# Mutating a nanobody against an excisionase family protein

The target is an excisionase family DNA binding protein from Microbacterium natoriense. Its binding site combines helical surfaces with neighboring loops and presents aromatic, aliphatic and charged side chains.

Target sequence: MNDDNRQGQLPIDLPGLPRLFTIPQLAEYFGVSVRTVEGWNSRGGGPRSVKIGRHVRYTEDSIREYLASRSVT

The binder is a nanobody (VHH) of 118 residues with three binding loops, CDR1, CDR2 and CDR3.

Starting sequence: QVQLQESGGGLVQAGGSLRLSCAASGTIDSIVPMGWYRQAPGKEREFVATINWEGITNYADSVKGRFTISRDNAKNTVYLQMNSLKPEDTAVYYCAVRLVSELRSRYWGQGTQVTVSS

A model of the two together, with the target as the first chain:
Amino acid sequence: MNDDNRQGQLPIDLPGLPRLFTIPQLAEYFGVSVRTVEGWNSRGGGPRSVKIGRHVRYTEDSIREYLASRSVT
Amino acid sequence: QVQLQESGGGLVQAGGSLRLSCAASGTIDSIVPMGWYRQAPGKEREFVATINWEGITNYADSVKGRFTISRDNAKNTVYLQMNSLKPEDTAVYYCAVRLVSELRSRYWGQGTQVTVSS
């Protein structure tokens, strides 16, 4: 069975836009629960988010800035 | 150029225990989370547990209280202690890691079979 389970697909691959992560994709990348990320959006914390329409998204830049501030090395 | 090597799988009776290990090697920068996923025949791969760089753990509801994830940073190794095993835990267990340098790719091991007989 050829099952390509590598997670090389981008979190969101929108033509002509910066690469964006959804709340579930961010949670998976950080190894935290979706509820944790939702808590960041309602009460603060975590990487800076952007809104596209009604959807919360995260840019690569905001993720990298957050990781740097958390001393992930 | 990260290699993941799982071990510790096998056949066990319901109610038993197993401990899985996954060692990461190769060209490793900072690890964001490292953890375990599983795939039973005919099903999609599902999340089991992760531990991140701060030691924060996250578990699927189906394994909470029975499975414990831990990490040995000196060995770049993650462990999954699986207690009170049930037949529905039967699956191939895959180790996975995310790195700081690569936001788009998750690295996977080849998997280790866990079979829980009733």

Numbering runs sequentially along each chain and follows no antibody scheme. All structures and binding effects described here are computed, and none is measured. Each step mutates the working design, meaning the best design so far, and is compared with it.

## Step 1: V100L/R104H

Problem: Is the V100L/R104H variant predicted to bind less well than the starting design?

Solution: Yes, less well. In the starting CDR3, Val100 touches target Val72 and forms a backbone hydrogen bond to target Arg64, while Arg104 lies against target Arg19. The variant has no reliable modelled pose, so contacts cannot show which mutation is responsible. Neither is kept.

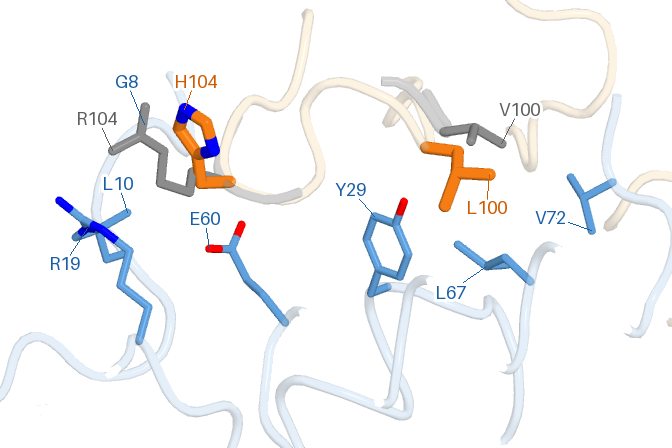
V100L/R104H is overlaid on the earlier pose, with old side chains gray, new ones orange, and target residues, including Arg19, Glu60 and Val72, blue. These views use one predicted model apiece and draw its polar contacts as dashes; the text counts only contacts that most of the models share.

## Step 2: P33T

Problem: Does P33T give better predicted affinity than the working design has?

Solution: Yes, far better. In CDR1, Pro33 rests against target Tyr29, Phe30 and Gly31. Threonine hydrogen bonds to the backbone of that same stretch. Unlike proline, it can donate hydrogen bonds, which probably outweighs the contact lost between binder Trp53 and target Leu67. P33T is carried forward.

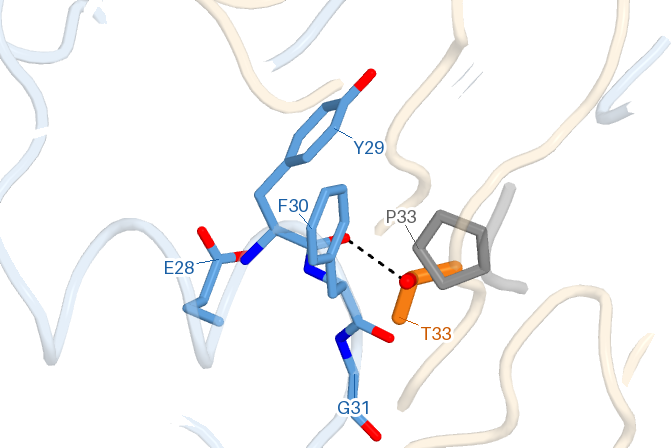
P33T is shown with target Glu28, Tyr29, Phe30 and Gly31.

## Step 3: S30T

Problem: Is the S30T variant expected to hold the target more tightly?

Solution: Seemingly not; its predicted grip stays similar. Ser30 in CDR1 sits against target Val72, whereas threonine only grazes Val72 and neighboring Thr73. The added methyl group appears to contribute little, and serine stays.

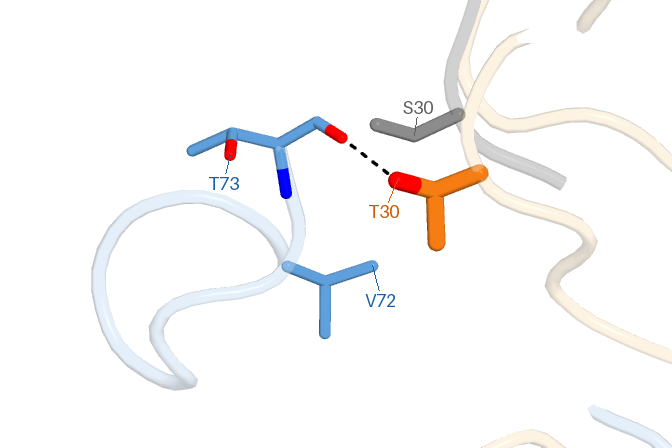
S30T is shown beside target Val72 and Thr73.

## Step 4: R104W/S105A

Problem: I need predicted binding at least as good as the working design's. Does R104W/S105A clear that bar?

Solution: Yes, and surpasses it. Arg104 in CDR3 forms a salt bridge with target Glu60 but sits near the like charge of target Arg19. Tryptophan lies against target Arg19, Leu20 and Phe21 and hydrogen bonds to Glu60, plausibly trading repulsion for broader packing. Binder Ser105 has no steady contact, and alanine just brushes target Asn5. Their contributions are not separated, and both mutations join the working design.

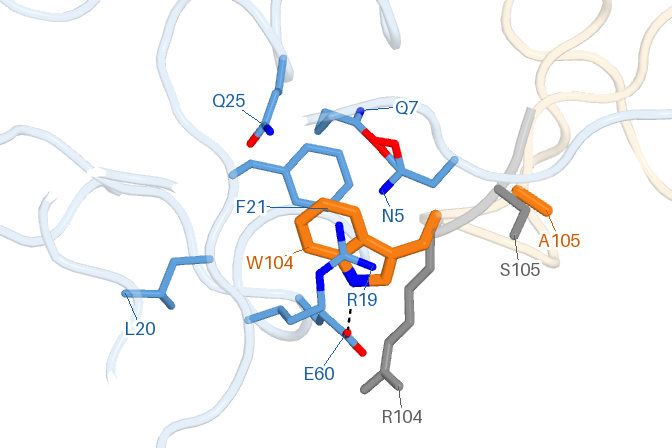
R104W/S105A is shown with target Asn5, Arg19, Leu20, Phe21 and Glu60.

## Step 5: R106L

Problem: Is the R106L variant predicted to bind less well than the working design?

Solution: Yes, less well. Arg106 in CDR3 forms a salt bridge with target Glu28. Uncharged leucine cannot, and its new backbone hydrogen bond with target Gln7 apparently fails to compensate. Arginine stays.

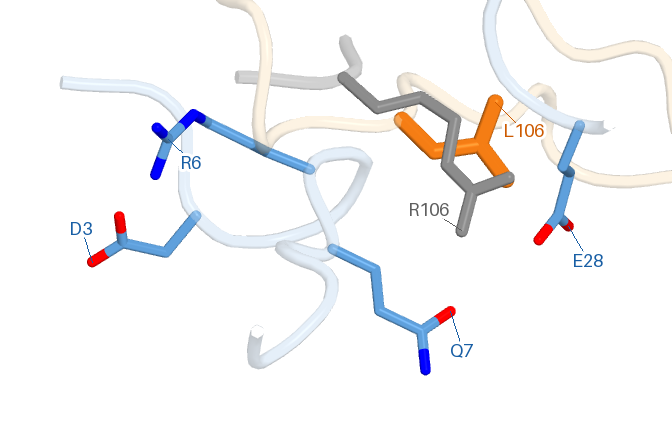
R106L is shown with target Gln7 and Glu28.

## Step 6: N52E/I56V

Problem: Does N52E/I56V improve predicted affinity?

Solution: No, it is far poorer. In CDR2, Asn52 hydrogen bonds to the backbone of target Phe30, and Ile56 grazes target Gly31 and Val32. The variant cannot be placed with confidence. Glutamate's longer, charged side chain may suit that backbone poorly, but I56V could also contribute. Both are dropped.

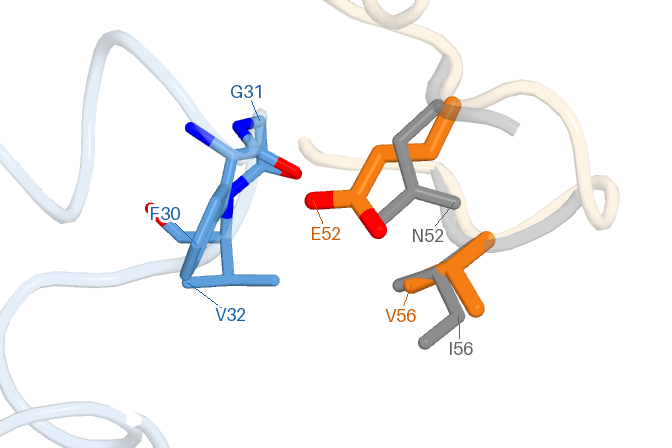
N52E/I56V is overlaid on the earlier pose beside target Phe30, Gly31 and Val32.

## Step 7: V100T

Problem: Is the V100T variant expected to hold on more tightly?

Solution: Seemingly not; its modelled grip is about the same. Val100 in CDR3 touches target Leu67 and Val72, while threonine keeps only the Leu67 contact. Its similar branched shape may be why it is tolerated. The working design retains valine.

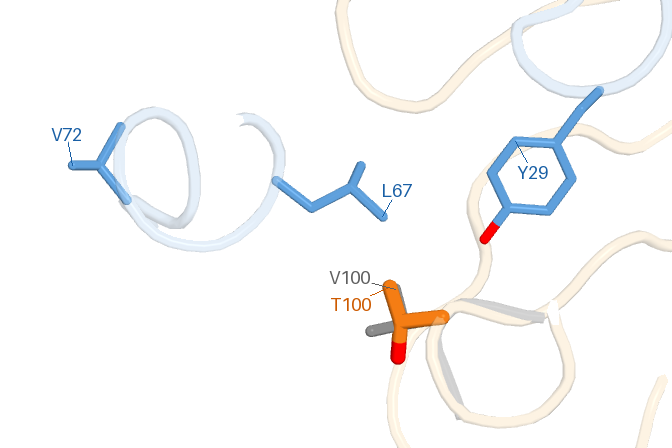
V100T is shown with target Tyr29, Leu67 and Val72.

## Step 8: T33A/N52Q

Problem: Does T33A/N52Q at least match the working design's predicted binding?

Solution: No, it falls far short. Binder Thr33 and Asn52 both hydrogen bond to the target backbone around Phe30. Alanine lacks the hydroxyl, and glutamine holds its amide farther out. Either could disturb those bonds, but without a dependable pose this remains an inference. Neither is kept.

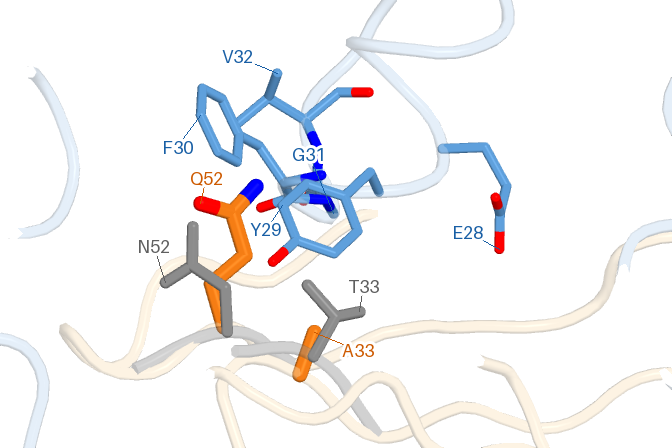
T33A/N52Q is overlaid on the earlier pose beside target Tyr29, Phe30 and Gly31.

## Step 9: V32I/R106Q

Problem: Is the V32I/R106Q variant predicted to bind less well?

Solution: Yes, far less well. Binder Val32 in CDR1 nestles against target Tyr29, Phe30 and Leu67, but the larger isoleucine meets only Tyr29. Binder Gln106 exchanges the salt bridge to target Glu28 for a backbone hydrogen bond with target Gln7, and binder Thr33 loses its bond to target Phe30. New contacts with target Asn5, Arg6 and Pro11 apparently cannot offset these combined losses. Both mutations are dropped.

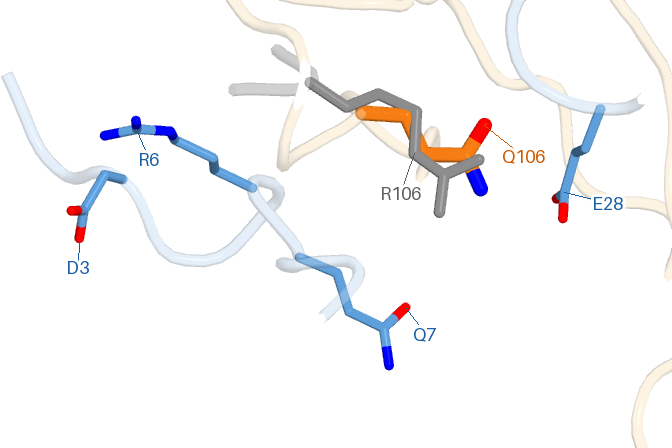
R106Q is shown with target Arg6, Gln7 and Glu28.

## Step 10: E54D/W104R

Problem: Does E54D/W104R give better computed affinity than the working design has?

Solution: No, much poorer affinity. In CDR2, Asp54 preserves glutamate's salt bridge with target Arg70. In CDR3, Arg104 gives up tryptophan's contacts with target Leu20, Phe21 and Glu60 and again brings positive charge near target Arg19, while new contacts form elsewhere with target Val72 and Ser33. The reversal at 104 is a plausible cause, consistent with step 4, though E54D may share the cost. Neither is kept.

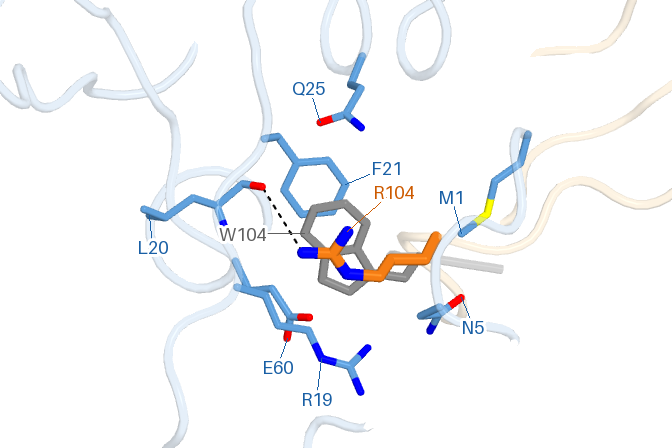
W104R is shown with target Arg19, Leu20, Phe21 and Glu60.

## Step 11: S101D/L103E

Problem: Is the S101D/L103E variant expected to hold the target more tightly?

Solution: Seemingly not; its predicted grip loosens greatly. In CDR3, Ser101 only skims target Arg64, while Leu103 sits among target Phe21, Tyr29, Glu60 and Arg64. No trustworthy pose emerges for the variant. Placing a carboxylate beside aromatic rings and another acid could be costly, although the mutations cannot be judged separately. Both are dropped.

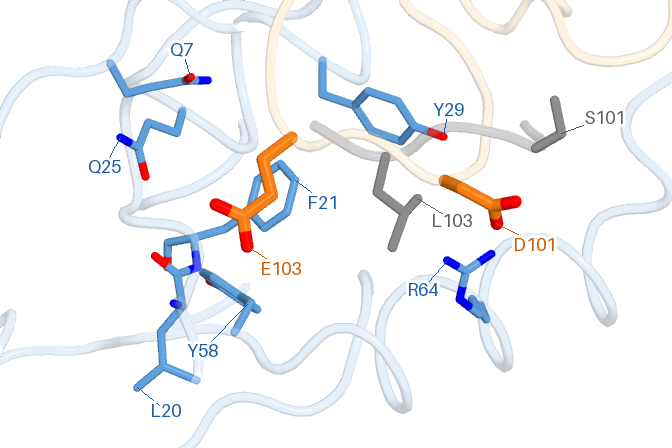
S101D/L103E is overlaid on the earlier pose beside target Phe21, Tyr29 and Arg64.

## Step 12: S30W

Problem: I need a binder predicted to be no weaker than the working design. Does S30W qualify?

Solution: No, it falls far short. Binder Ser30 touches target Val72 and Thr73, whereas tryptophan meets target Leu67 and Ser71. Binder Trp53 and Val100 both lose target Val72, and Trp53 also loses target Arg70. The bulky ring seems to disrupt its neighbors' packing, despite a new backbone hydrogen bond from binder Ser101 to target Arg64. Serine stays.

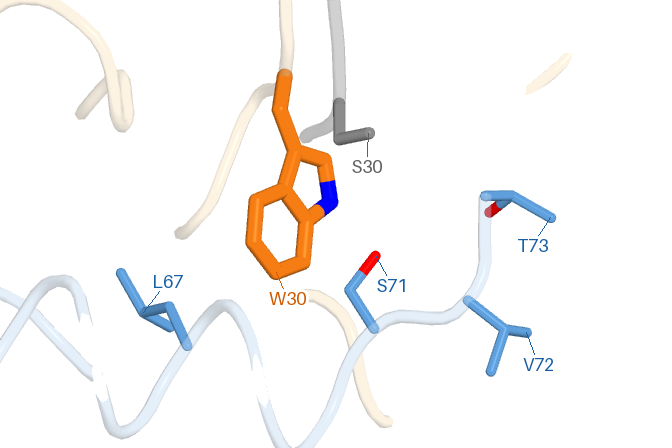
S30W is shown with target Leu67, Ser71, Val72 and Thr73.

## Step 13: N52M

Problem: Is the N52M variant predicted to bind less well than the working design?

Solution: Yes, far less well. Methionine's side chain cannot replace the hydrogen bond from binder Asn52 to the backbone of target Phe30. The variant's pose is uncertain, so this explanation is inferred, but the single mutation does isolate position 52 as sensitive. Asparagine stays.

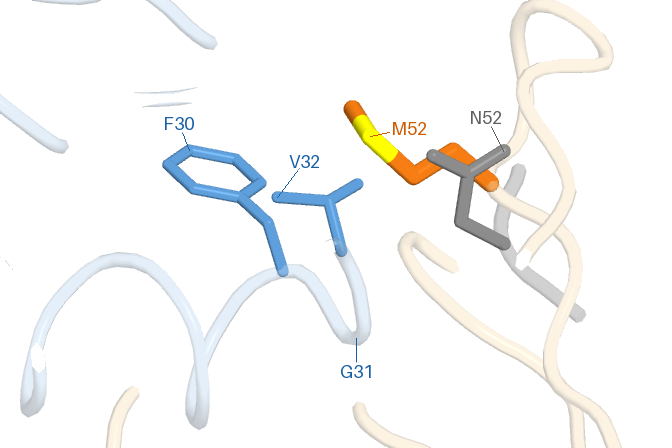
N52M is shown with target Phe30, Gly31 and Val32.

## Step 14: T50S/R98M

Problem: Does T50S/R98M give this binder better predicted affinity?

Solution: No, poorer affinity. Position 50 in CDR2 grazes target Gly31 with either side chain. In CDR3, Met98 touches target Glu28 and Tyr29 but lacks arginine's salt bridge to Glu28. Binder Thr33 also loses its bond to target Phe30. These losses probably outweigh new contacts with target Asn5, Arg6 and Gln9, though neither mutation is tested alone. Both are dropped.

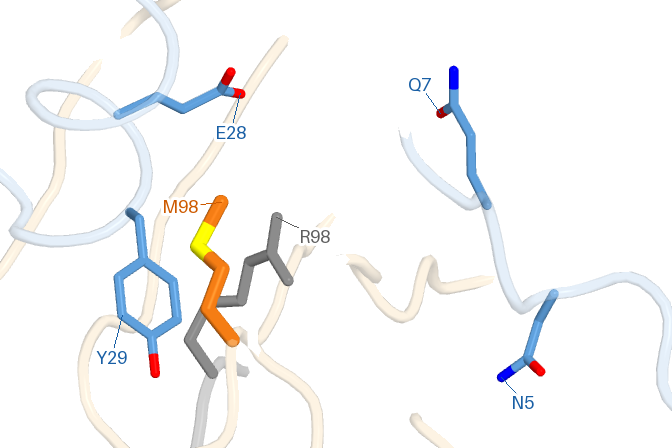
R98M is shown with target Glu28 and Tyr29.

## Step 15: T33H/E102V

Problem: Is the T33H/E102V variant expected to hold on more tightly?

Solution: Seemingly not; its computed grip is much looser. Binder His33 hydrogen bonds to the target backbone at Glu28 and Tyr29, giving up threonine's bonds to Phe30 and Gly31. In CDR3, Glu102 has no steady contact, and valine only brushes target Tyr29. Binder Trp53 also loses target Arg70. Histidine may be too large for threonine's bonding pattern, but E102V could matter too. Neither is kept.

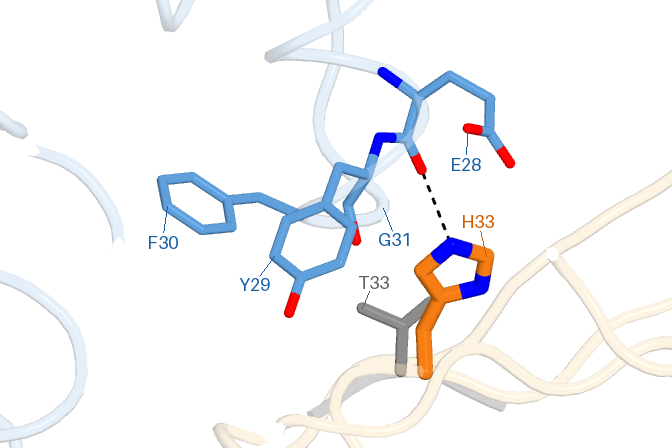
T33H is shown with target Glu28, Tyr29, Phe30 and Gly31.

## Step 16: T33V/I56S

Problem: Does T33V/I56S at least equal the working design in predicted binding?

Solution: No, it falls far short. Valine resembles binder Thr33 in shape but has no hydroxyl to offer the target backbone, and serine shortens binder Ile56, which lightly touches target Gly31 and Val32. The missing hydroxyl is a reasonable suspect, but paired mutations and an unreliable pose leave the cause open. Both are dropped.

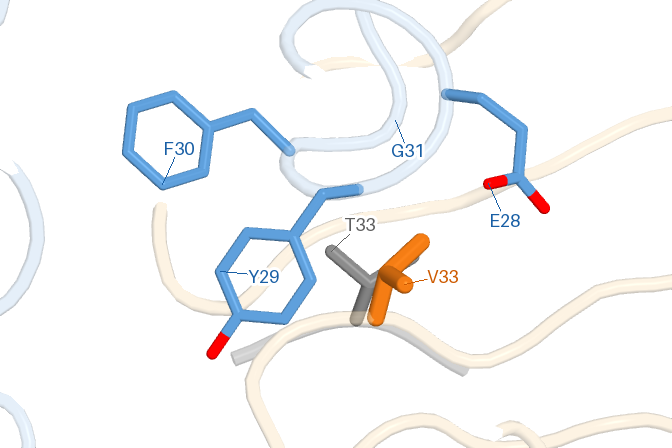
T33V is shown beside target Tyr29, Phe30 and Gly31.

## The resulting design: P33T/R104W/S105A

The best design overall carries P33T/R104W/S105A. It is predicted to bind far better than the starting design, with moderate confidence in the modelled interface.

Final sequence: QVQLQESGGGLVQAGGSLRLSCAASGTIDSIVTMGWYRQAPGKEREFVATINWEGITNYADSVKGRFTISRDNAKNTVYLQMNSLKPEDTAVYYCAVRLVSELWARYWGQGTQVTVSS

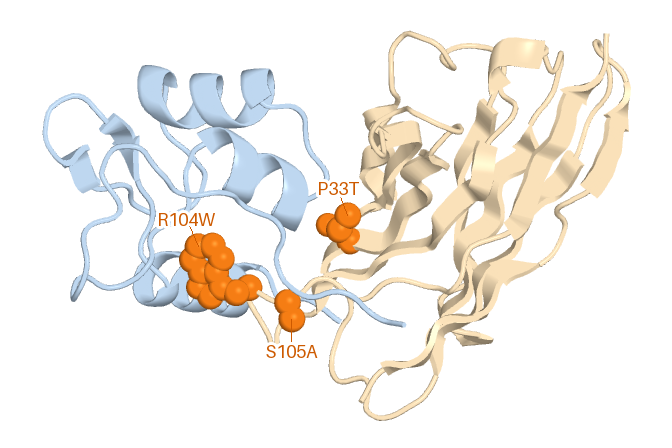
The whole final complex shows the target in pale blue, the binder in pale orange and the P33T/R104W/S105A side chains as orange spheres.

## What this target wants from a binder

The predictions favor compact polar side chains against the target backbone from Tyr29 to Gly31, supplied by binder Thr33 and Asn52. They also favor complementary charges, with binder Arg98 and Arg106 facing target Glu28 and binder Glu54 facing target Arg70.

Hydrophobic packing surrounds these bonds. Binder Val32, Trp53 and Val100 together cover target Tyr29, Phe30, Leu67 and Val72, and position 100 also tolerates threonine. Binder Leu103 lies against target Phe21 and Tyr29, while binder Trp104 offers a neutral aromatic ring to target Arg19, Leu20 and Phe21 and a hydrogen bond to Glu60.

In the binder, the predictions disfavor a bulky ring at 30, methionine at 52 and loss of the positive charge at 106. Less certainly, because the evidence comes from paired mutations, they argue against replacing Thr33, enlarging Val32, neutralizing Arg98, placing acids at 101 and 103, or returning arginine to 104.